Designing an antibody Fv against the bacterial toxin HicA

The target was the bacterial toxin HicA: MPRKLPQVSGDELLRALKRLGFVEQRQRGSHVHLKRLSDNRRLTVPIHKGKTIPPGTLRAILRDGELSVEDLIANL

The starting Fv, numbered sequentially along each chain, was: VH: EVQLQESGPSLVKPSQTLSLTCSVTGDSITSGFWNWIRKFPGNKLEYMGYIDYEGYTRYNPSLESRISITRDTSKNQYYLQLNSVTTEDTATYFCARTGTGLTIDYWGQGTTLTVSS VL: QAVVTQESALTTSPGETVTLTCRSSTGAIKSHDIVNWVQEKPDHLFTGLIGGFLKRIPGVPARFSGSLIGDKAALTITGAQTEDEAIYFCALKGPNAWVFGGGTKLTVL

Predicted starting complex, target first:
Amino acid sequence: MPRKLPQVSGDELLRALKRLGFVEQRQRGSHVHLKRLSDNRRLTVPIHKGKTIPPGTLRAILRDGELSVEDLIANL
Amino acid sequence: EVQLQESGPSLVKPSQTLSLTCSVTGDSITSGFWNWIRKFPGNKLEYMGYIDYEGYTRYNPSLESRISITRDTSKNQYYLQLNSVTTEDTATYFCARTGTGLTIDYWGQGTTLTVSS
Amino acid sequence: QAVVTQESALTTSPGETVTLTCRSSTGAIKSHDIVNWVQEKPDHLFTGLIGGFLKRIPGVPARFSGSLIGDKAALTITGAQTEDEAIYFCALKGPNAWVFGGGTKLTVL
């Protein structure tokens, strides 16, 4: 399977992360903090209306969440 | 169909380094998570660690001082090294994939390794 | 680290419904927890059955289902068959590693 990273907004990423077991804890300014309670993975997602998440930031979020690109795509 | 096959020596002496290869067909190791799991005599399973689709690793803390997982994407293989083995490392070693949904879905057939002088 | 506990052995008969359980020392297993179930048949033949979010892995017979019962994760075989005689492990995703239970030997007589 190609590992091409999709272009997604912060809101799209949040929805996918919630489907993948993350629970929103709080929001501070433009940043939403999430945690997956099963393994205590903590993620922070920047939300900027109308903007996609930079590729490097998206890769770091997926890595910290132990999620594949395919996991993200399947939950968009 | 994804298939995983372990290979390596069946006997290693104490204090040596155990080295195993997992050969993968039917999918690329540049997608998903690629695990090593071992089964001790008496049916106890221990998760050892993974290498992910970008080459980043995560190890069980109980093994972190001795374990190394690496890969060769051109051969579609990933590898286990375990240093300073003792007889307590005698086990059957499995490679396994974690696919989407945090699901361990494909397992190799296992290779039994004995640590003995 | 969590200790994951399973029944050591269970016996059932063909056509009956049997439920295996999986319990964590750290507390109740909840819907947001990641639980897998795997089957081991003779000669180290491991096959995944139930993946994360209680979803049956594609290709696994429909008689296998995952659920939560009280504080435990459960694997139910509805209409057990003789080929279901095997050892069943649950695995919980922990912060640093998967944690496997001790396995349940299921006998089908």
């Amino acid at each position: 399977m190609p590992r091409k990273l999709p272009q997604v907004s912060g809101d799209e990423l949040l929805r996918a992360l919630k489907r993948l077991g993350f629970v929103e804890q709080r929001q501070r300014g433009s940043h939403v903090h999430l945690k997956r309670l099963s393994d205590n993975r903590r993620l922070t997602v920047p939300i900027h209306k109308g903007k996609t998440i930079p590729p490097g930031t998206l890769r770091a979020i997926l890595r910290d969440g132990e999620l594949s690109v395919e996991d993200l795509i399947a939950n968009l | 169909e994804v298939q995983l096959q372990e290979s390596g020596p069946s006997l290693v002496k104490p204090s040596q380094t155990l080295s195993l290869t997992c050969s993968v067909t039917g999918d690329s190791i540049t997608s998903g998570f690629w695990n090593w799991i071992r089964k001790f005599p008496g049916n106890k399973l221990e998760y050892m660690g993974y290498i992910d689709y970008e080459g980043y690793t995560r190890y069980n803390p109980s093994l972190e001082s001795r374990i190394s997982i690496t890969r060769d994407t051109s051969k579609n293989q990933y590898y286990l090294q375990l240093n300073s083995v003792t007889t307590e490392d005698t086990a059957t070693y499995f490679c396994a994939r974690t696919g989407t949904g945090l699901t361990i879905d494909y397992w190799g057939q296992g290779t039994t390794l004995t640590v003995s002088s | 680290q969590a200790v994951v506990t399973q029944e050591s052995a269970l016996t059932t008969s063909p056509g009956e419904t049997v439920t295996l359980t999986c319990r964590s020392s750290t507390g109740a297993i909840k819907s947001h927890d990641i639980v897998n179930w795997v089957q081991e048949k003779p000669d180290h033949l491991f096959t995944g059955l139930i993946g994360g979010f209680l979803k049956r892995i594609p290709g696994v017979p429909a008689r296998f289902s995952g659920s939560l019962i009280g504080d435990k994760a459960a694997l139910t075989i509805t209409g057990a068959q003789t080929e279901d005689e095997a050892i069943y492990f649950c695995a919980l995703k922990g912060p640093n590693a998967w944690v496997f239970g001790g396995g349940t030997k299921l006998t089908v007589l």

All structures and outcomes here were computed rather than measured, so every effect on binding is a prediction.

The first mutant changed L to F at heavy-chain position 102, in CDR-H3, which was beneficial for predicted binding. The leucine had only grazed target R36 and E66, whereas the phenylalanine rested against target R36 and L67. The larger, flat ring probably reached surface that leucine could not cover. This mutant became the running best.

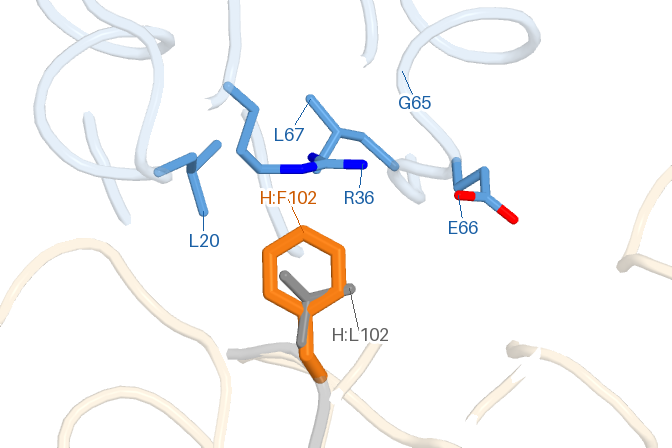
Heavy-chain L to F at position 102, with the old side chain in gray, the new one in orange and target L20, R36, G65, E66 and L67 in blue. The close-ups each come from a single predicted structure, whose polar contacts are dashed; a bond that most other predictions lack is treated as absent in the text.

K to S at light-chain position 93, in CDR-L3, was predicted to reduce affinity sharply compared with the running best. The lysine had formed salt bridges with target D39 and E66, despite lying near the positive target R36. With serine, the Fv could not be placed reliably on the target. Serine has neither the reach nor the charge to pair with those acids, which likely explained the loss. The lysine stayed.

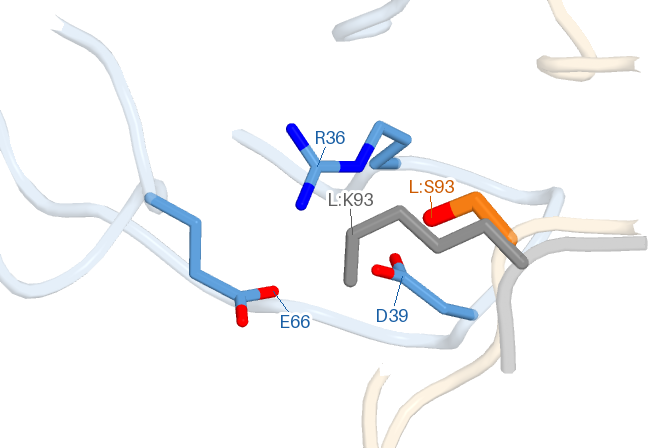
Light-chain K to S at position 93, overlaid on the earlier design's pose, with target R36, D39 and E66.

According to the structural model, R to Q at heavy-chain position 58, in CDR-H2, decreased binding. The arginine had lain against target E66 and formed a salt bridge with it, while sitting close to the like charge of target R41. Glutamine only brushed both residues. It apparently offered nothing to offset the contacts it gave up, although this did not show that the charge itself was required. The arginine was kept.

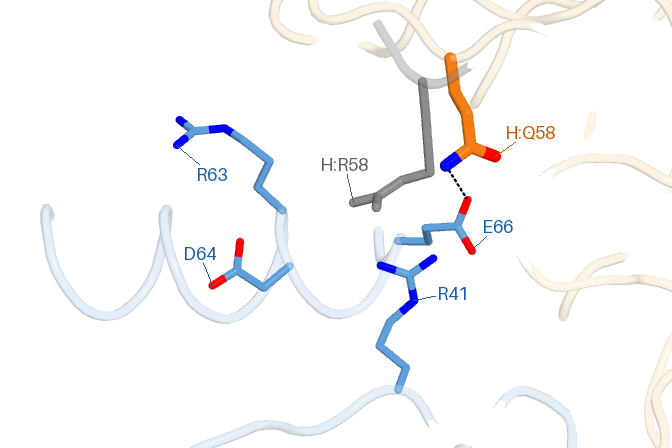
Heavy-chain R to Q at position 58, with target R41, R63, D64 and E66.

For this binder, F to V at heavy-chain position 33, in CDR-H1, was expected to hinder binding severely. The phenylalanine had lain across target E66, L67 and S68, and the valine mutant had no dependable bound arrangement. A short, branched side chain presumably could not cover that stretch, even though it was still hydrophobic. The mutant was dropped.

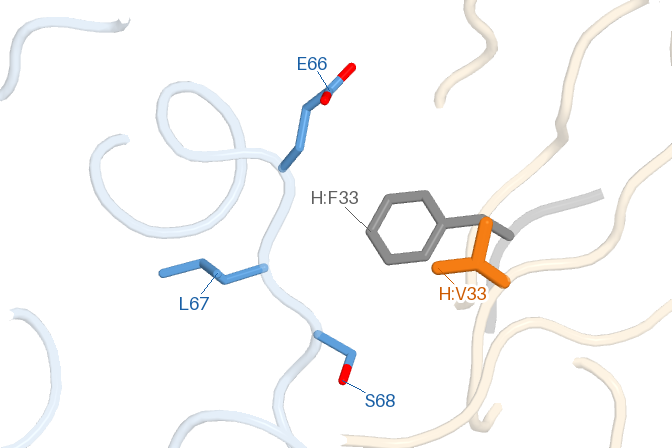
Heavy-chain F to V at position 33, with target E66, L67 and S68.

G to N at heavy-chain position 101, in CDR-H3, was inconsequential for predicted binding. The backbone hydrogen bond to target D71 survived, and the new amide added a hydrogen bond to target N75, while heavy-chain F102 lost its contact with target R36. A new hydrogen bond often gains little, because both partners must give up bonds to water, and that may have applied here. The running best kept its glycine.

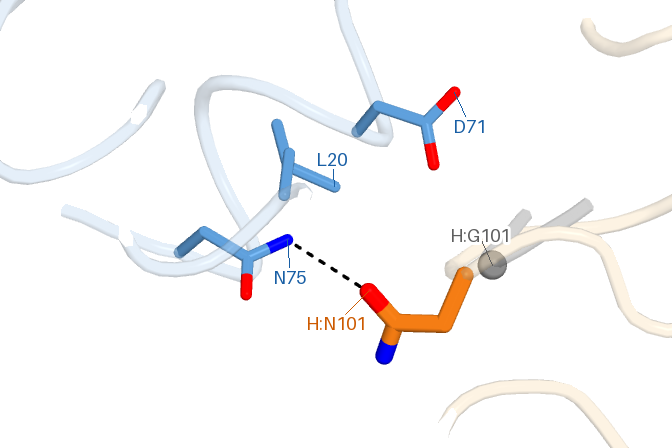
Heavy-chain G to N at position 101, with target L20, D71 and N75.

The next mutant combined Y to T at position 53 and Y to S at position 56, both in heavy-chain CDR-H2, with N to D at light-chain position 96, in CDR-L3. It was predicted to have lower affinity than the running best. Heavy-chain Y53 had rested on target L67 and S68 and hydrogen-bonded to the L67 backbone, but threonine only skimmed S68. Heavy-chain Y56 had lain against target R63, which serine hardly reached. Light-chain position 96 made no lasting contact in either form. The loss of aromatic surface was a plausible cause, but this mutant could not single out a substitution, and none was kept.

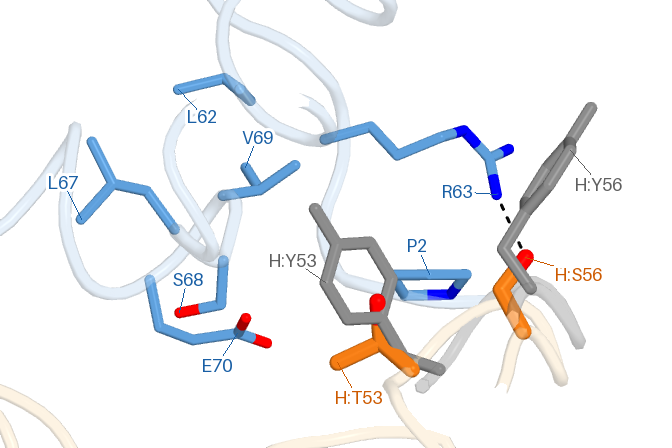
Heavy-chain Y to T at position 53 and Y to S at position 56, with target residues including R63, L67 and S68.

In the model, F to T at heavy-chain position 33 greatly decreased binding. Without the ring over target E66, L67 and S68, no trustworthy complex emerged. Threonine is shaped like valine but is more polar, so their shared result pointed to size and shape as the problem. The phenylalanine remained.

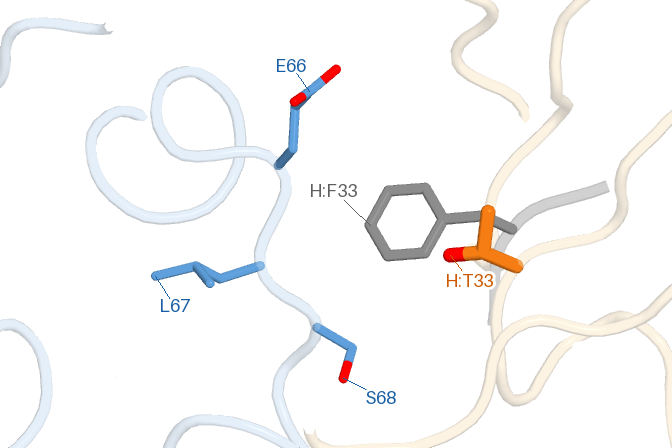
Heavy-chain F to T at position 33, with target E66, L67 and S68.

Y to S at heavy-chain position 53, made alone, was predicted to be binding-neutral. The tyrosine's hydrogen bond to the target L67 backbone disappeared, as did its packing against target L67 and S68, and serine made no persistent contact. The contacts did not explain this tolerance. It did suggest that the earlier triple mutant had suffered elsewhere, perhaps at heavy-chain position 56. The running best was unchanged.

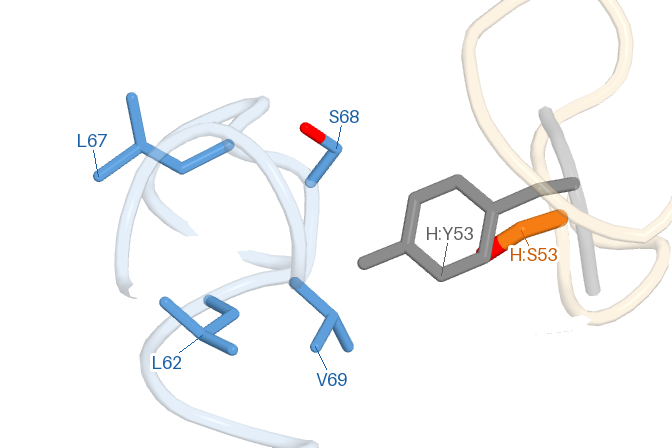
Heavy-chain Y to S at position 53, with target L62, L67, S68 and V69.

For computed binding, G to H at heavy-chain position 101 was of little consequence. Like asparagine, histidine preserved the backbone hydrogen bond to target D71 and added a hydrogen bond to target N75. The position seemed to have room for a side chain but to gain nothing from reaching N75, and the glycine stayed.

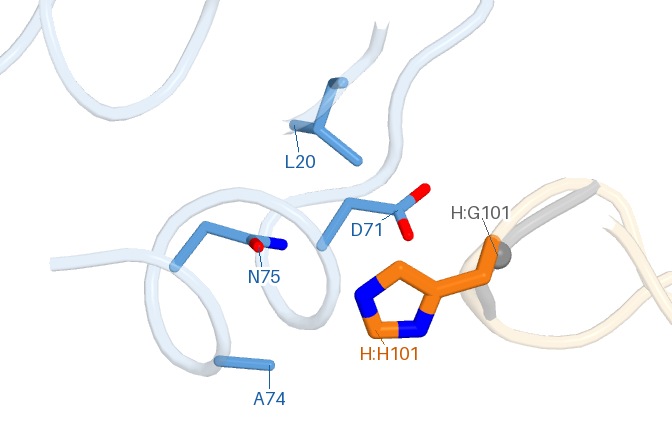
Heavy-chain G to H at position 101, with target L20, D71, A74 and N75.

Y to R at heavy-chain position 53, T to D at heavy-chain position 100 and K to M at light-chain position 93 were together predicted to reduce affinity greatly. The mutant had no well-defined docking, so its contacts could not be read. Heavy-chain T100, in CDR-H3, had sat against target E70 and D71, where an aspartate would probably be repelled. Methionine could not reproduce the lysine's salt bridges to target D39 and E66, and arginine replaced the ring beside target L67 and S68. The effects could not be separated, and all three substitutions were discarded.

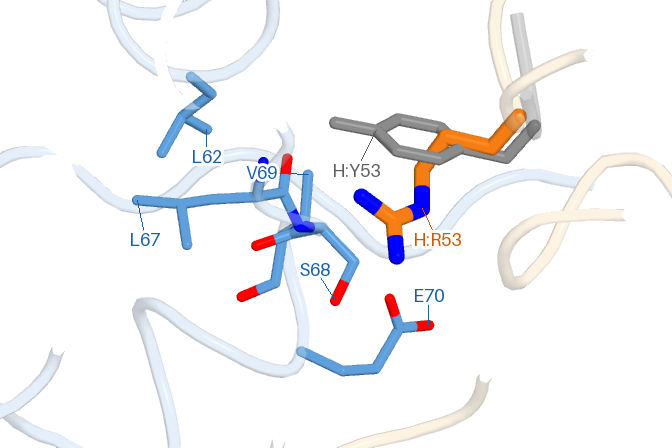
Heavy-chain Y to R at position 53, overlaid on the earlier design's pose, with target L62, L67, S68, V69 and E70.

According to the structural model, S to R at heavy-chain position 31, in CDR-H1, increased binding. Serine had scarcely reached target E70. Arginine lay against target R3 and E70 and hydrogen-bonded to the backbone of target M1. Its length apparently extended the interface to the target's N-terminus, outweighing a lost contact between heavy-chain F102 and target R36. This mutant became the running best.

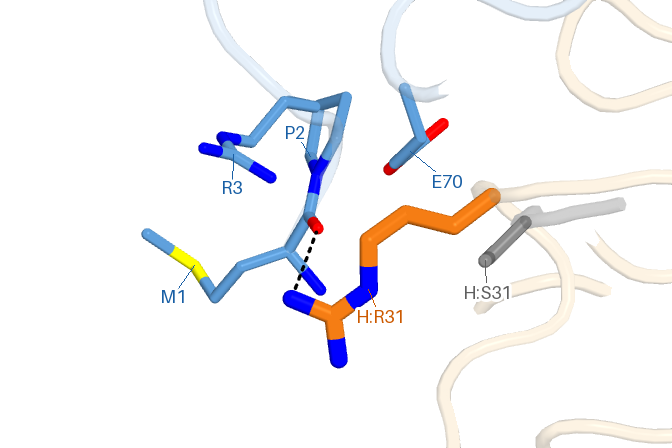
Heavy-chain S to R at position 31, with target M1, P2, R3 and E70.

For this binder, Y to A at heavy-chain position 56 strongly hindered predicted binding. The tyrosine had leaned on target R63, which alanine only grazed. Heavy-chain E54 gained packing against that arginine, but evidently did not compensate. An aromatic ring offers a broad face to an arginine side chain, and losing it probably mattered both here and in the earlier mutant with serine at this position. The tyrosine was retained.

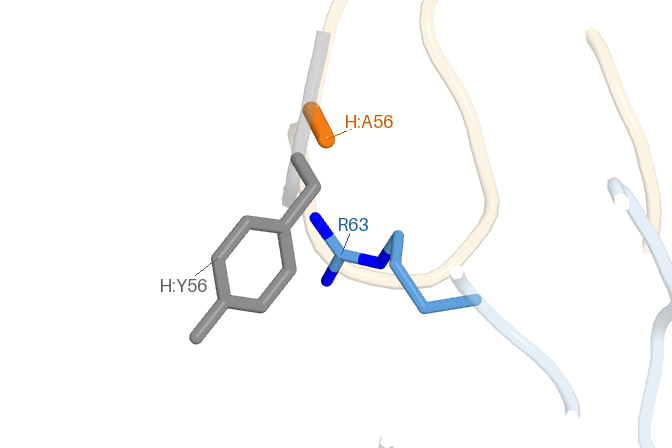
Heavy-chain Y to A at position 56, with target R63.

Y to D at heavy-chain position 50, in CDR-H2, was very harmful to modelled binding. The tyrosine had both pressed against target E66 and hydrogen-bonded to it, and the aspartate mutant could not be positioned with any certainty. Replacing a large hydrogen-bond donor with a short acid likely removed that support and set negative charges near each other. The substitution was rejected.

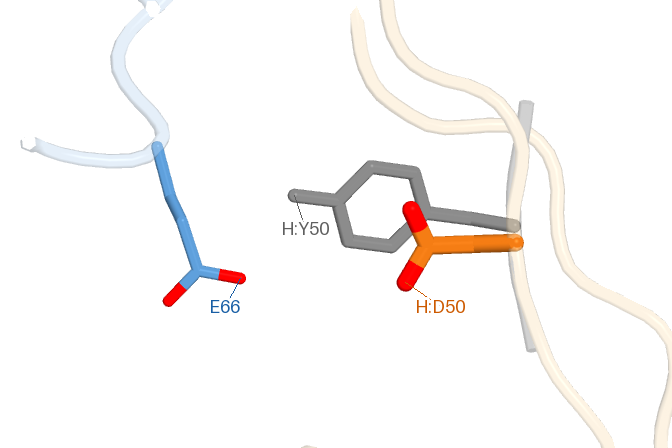
Heavy-chain Y to D at position 50, overlaid on the earlier design's pose, with target E66.

H to Y at light-chain position 32, in CDR-L1, was predicted to enhance affinity over the running best. Both side chains rested on target L37 and S38, so the contacts alone did not account for the gain. The larger ring may simply have covered the same patch more fully. The tyrosine was carried forward.

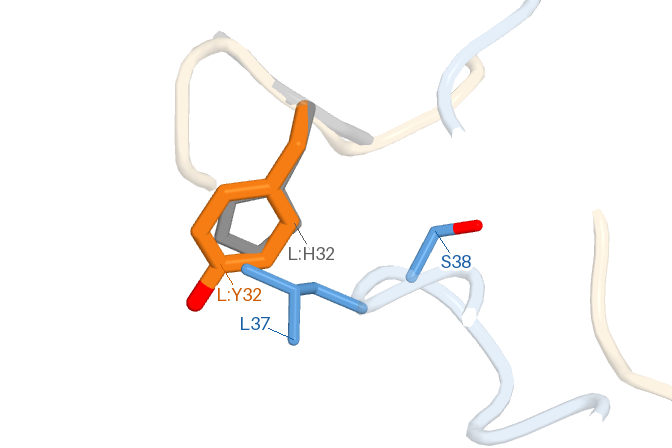
Light-chain H to Y at position 32, with target L37 and S38.

In the model, F to W at heavy-chain position 33 decreased binding sharply. Tryptophan still covered target E66, L67 and S68, but heavy-chain T30 lost its contact with target P2, and heavy-chain R31 no longer lay against target E70. The bulkier ring may have displaced the neighbouring part of CDR-H1. Taken with valine and threonine, this suggested a site closely fitted to phenylalanine, which was kept.

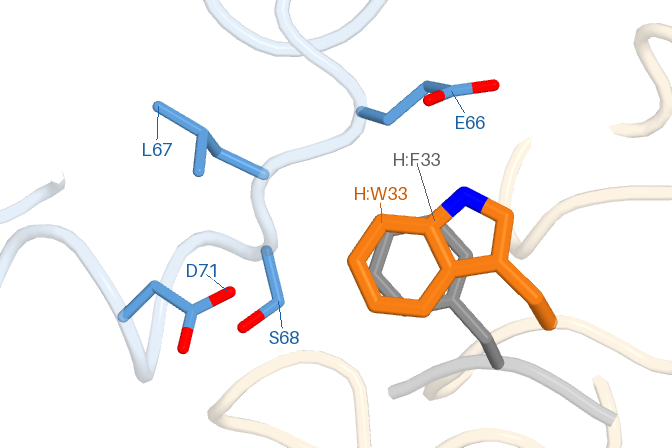
Heavy-chain F to W at position 33, with target E66, L67, S68 and D71.

G to H at heavy-chain position 32, T to R at heavy-chain position 98 and K to A at light-chain position 30 together helped predicted binding. In CDR-H1, the glycine had only skirted target S68 and E70, whereas histidine settled against E70, and the adjacent heavy-chain R31 renewed its packing against target R3. In CDR-H3, the threonine had made no stable contact, whereas arginine formed a salt bridge with target D71 and a hydrogen bond to the backbone of target E66. Light-chain position 30, in CDR-L1, had no steady partner before or after. Added bulk and positive charge plausibly suited this acidic surface, though no substitution could be credited alone. All three entered the running best.

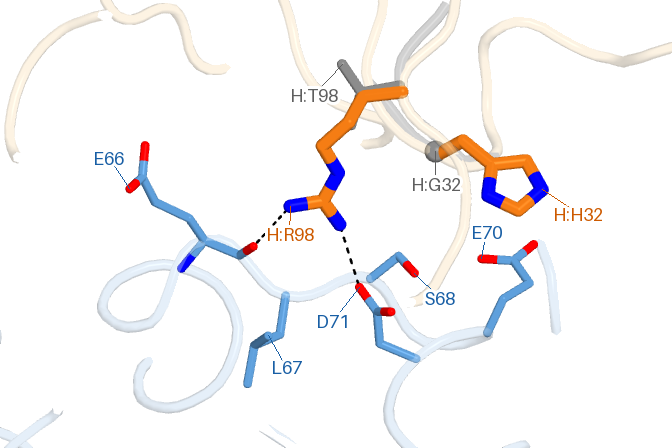
Heavy-chain T to R at position 98 and G to H at position 32, with target E66, L67, S68, E70 and D71.

For predicted binding, R to Y at heavy-chain position 58 made little difference. Tyrosine held no regular contact with the target, so the packing and salt bridge with target E66 were gone, and light-chain P95 also lost its backbone hydrogen bond to target R41. Relief of repulsion from R41 might have compensated, but glutamine had also removed the charge and had fared worse, in an earlier design. The contacts left that difference unexplained. The arginine stayed.

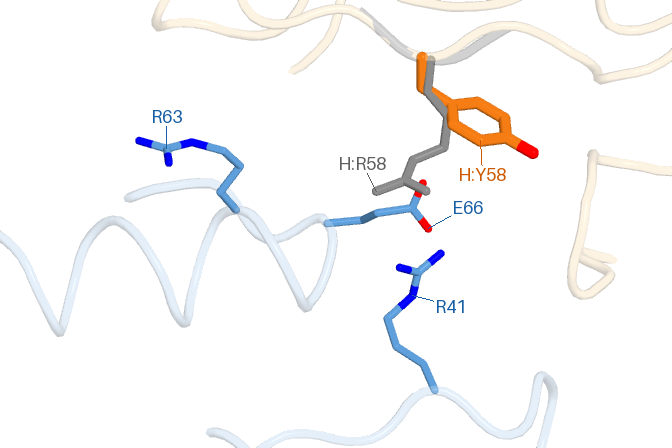
Heavy-chain R to Y at position 58, with target R41, R63 and E66.

R to S at heavy-chain position 31, H to G at heavy-chain position 32 and S to G at light-chain position 31 were together predicted to reduce affinity. The heavy-chain substitutions restored the starting residues. Serine gave up the arginine's hydrogen bond to the target M1 backbone, its salt bridge with target E70 and its close fit against target R3 and E70, though it also removed a like charge near R3. Glycine at heavy-chain position 32 only brushed target E70, and light-chain position 31 had no sustained contact either way. The loss agreed with the earlier gain from heavy-chain R31, but did not isolate the contribution of heavy-chain H32. The mutant was set aside.

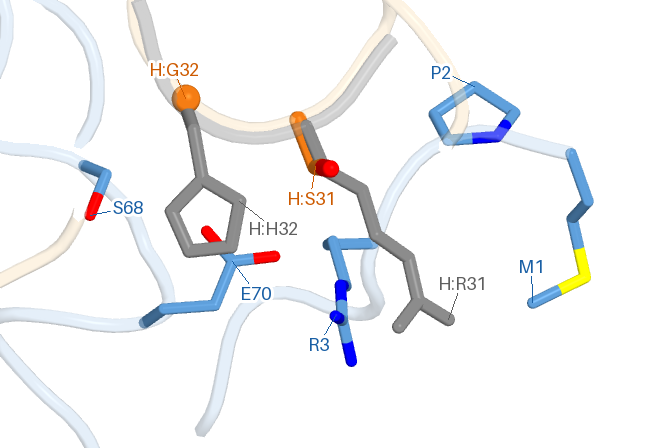
Heavy-chain R to S at position 31 and H to G at position 32, with target M1, P2, R3, S68 and E70.

The best design overall carried S to R at position 31, G to H at position 32, T to R at position 98 and L to F at position 102 in the heavy chain, with K to A at position 30 and H to Y at position 32 in the light chain. It was predicted to bind far better than the starting Fv, and its interface was modelled with confidence.

Its sequence was: VH: EVQLQESGPSLVKPSQTLSLTCSVTGDSITRHFWNWIRKFPGNKLEYMGYIDYEGYTRYNPSLESRISITRDTSKNQYYLQLNSVTTEDTATYFCARRGTGFTIDYWGQGTTLTVSS VL: QAVVTQESALTTSPGETVTLTCRSSTGAIASYDIVNWVQEKPDHLFTGLIGGFLKRIPGVPARFSGSLIGDKAALTITGAQTEDEAIYFCALKGPNAWVFGGGTKLTVL

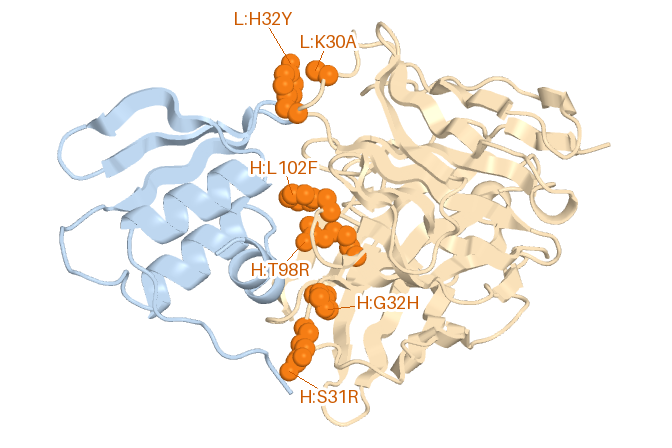
The whole final complex, with the target in pale blue, the binder in pale orange and the side chains that differ from the start as orange spheres.

The predictions favored a binder that met the target's acidic stretch from E66 to D71 with well-fitted rings and positive charges. The central positions were heavy-chain 33, with phenylalanine across target E66 to S68, heavy-chain 50, with tyrosine hydrogen-bonded to target E66, heavy-chain 56, with tyrosine against target R63, and light-chain 93, with lysine between target D39 and E66. Around them, predicted binding rose with larger side chains: arginine at heavy-chain 31 for the target's N-terminus and E70, phenylalanine at heavy-chain 102 for target R36 and L67, and tyrosine at light-chain 32 for target L37 and S38. Heavy-chain H32 and R98, facing target E70 and D71, were favored as part of a combination.

The predictions disfavored shrinking or enlarging heavy-chain F33, trimming heavy-chain Y56, neutralizing light-chain K93 and putting an acid at heavy-chain position 50. Heavy-chain position 58 accepted tyrosine but fared worse with glutamine. Serine at heavy-chain 53 and asparagine or histidine at heavy-chain 101 were tolerated without benefit, so a contact gained or lost did not always change predicted binding.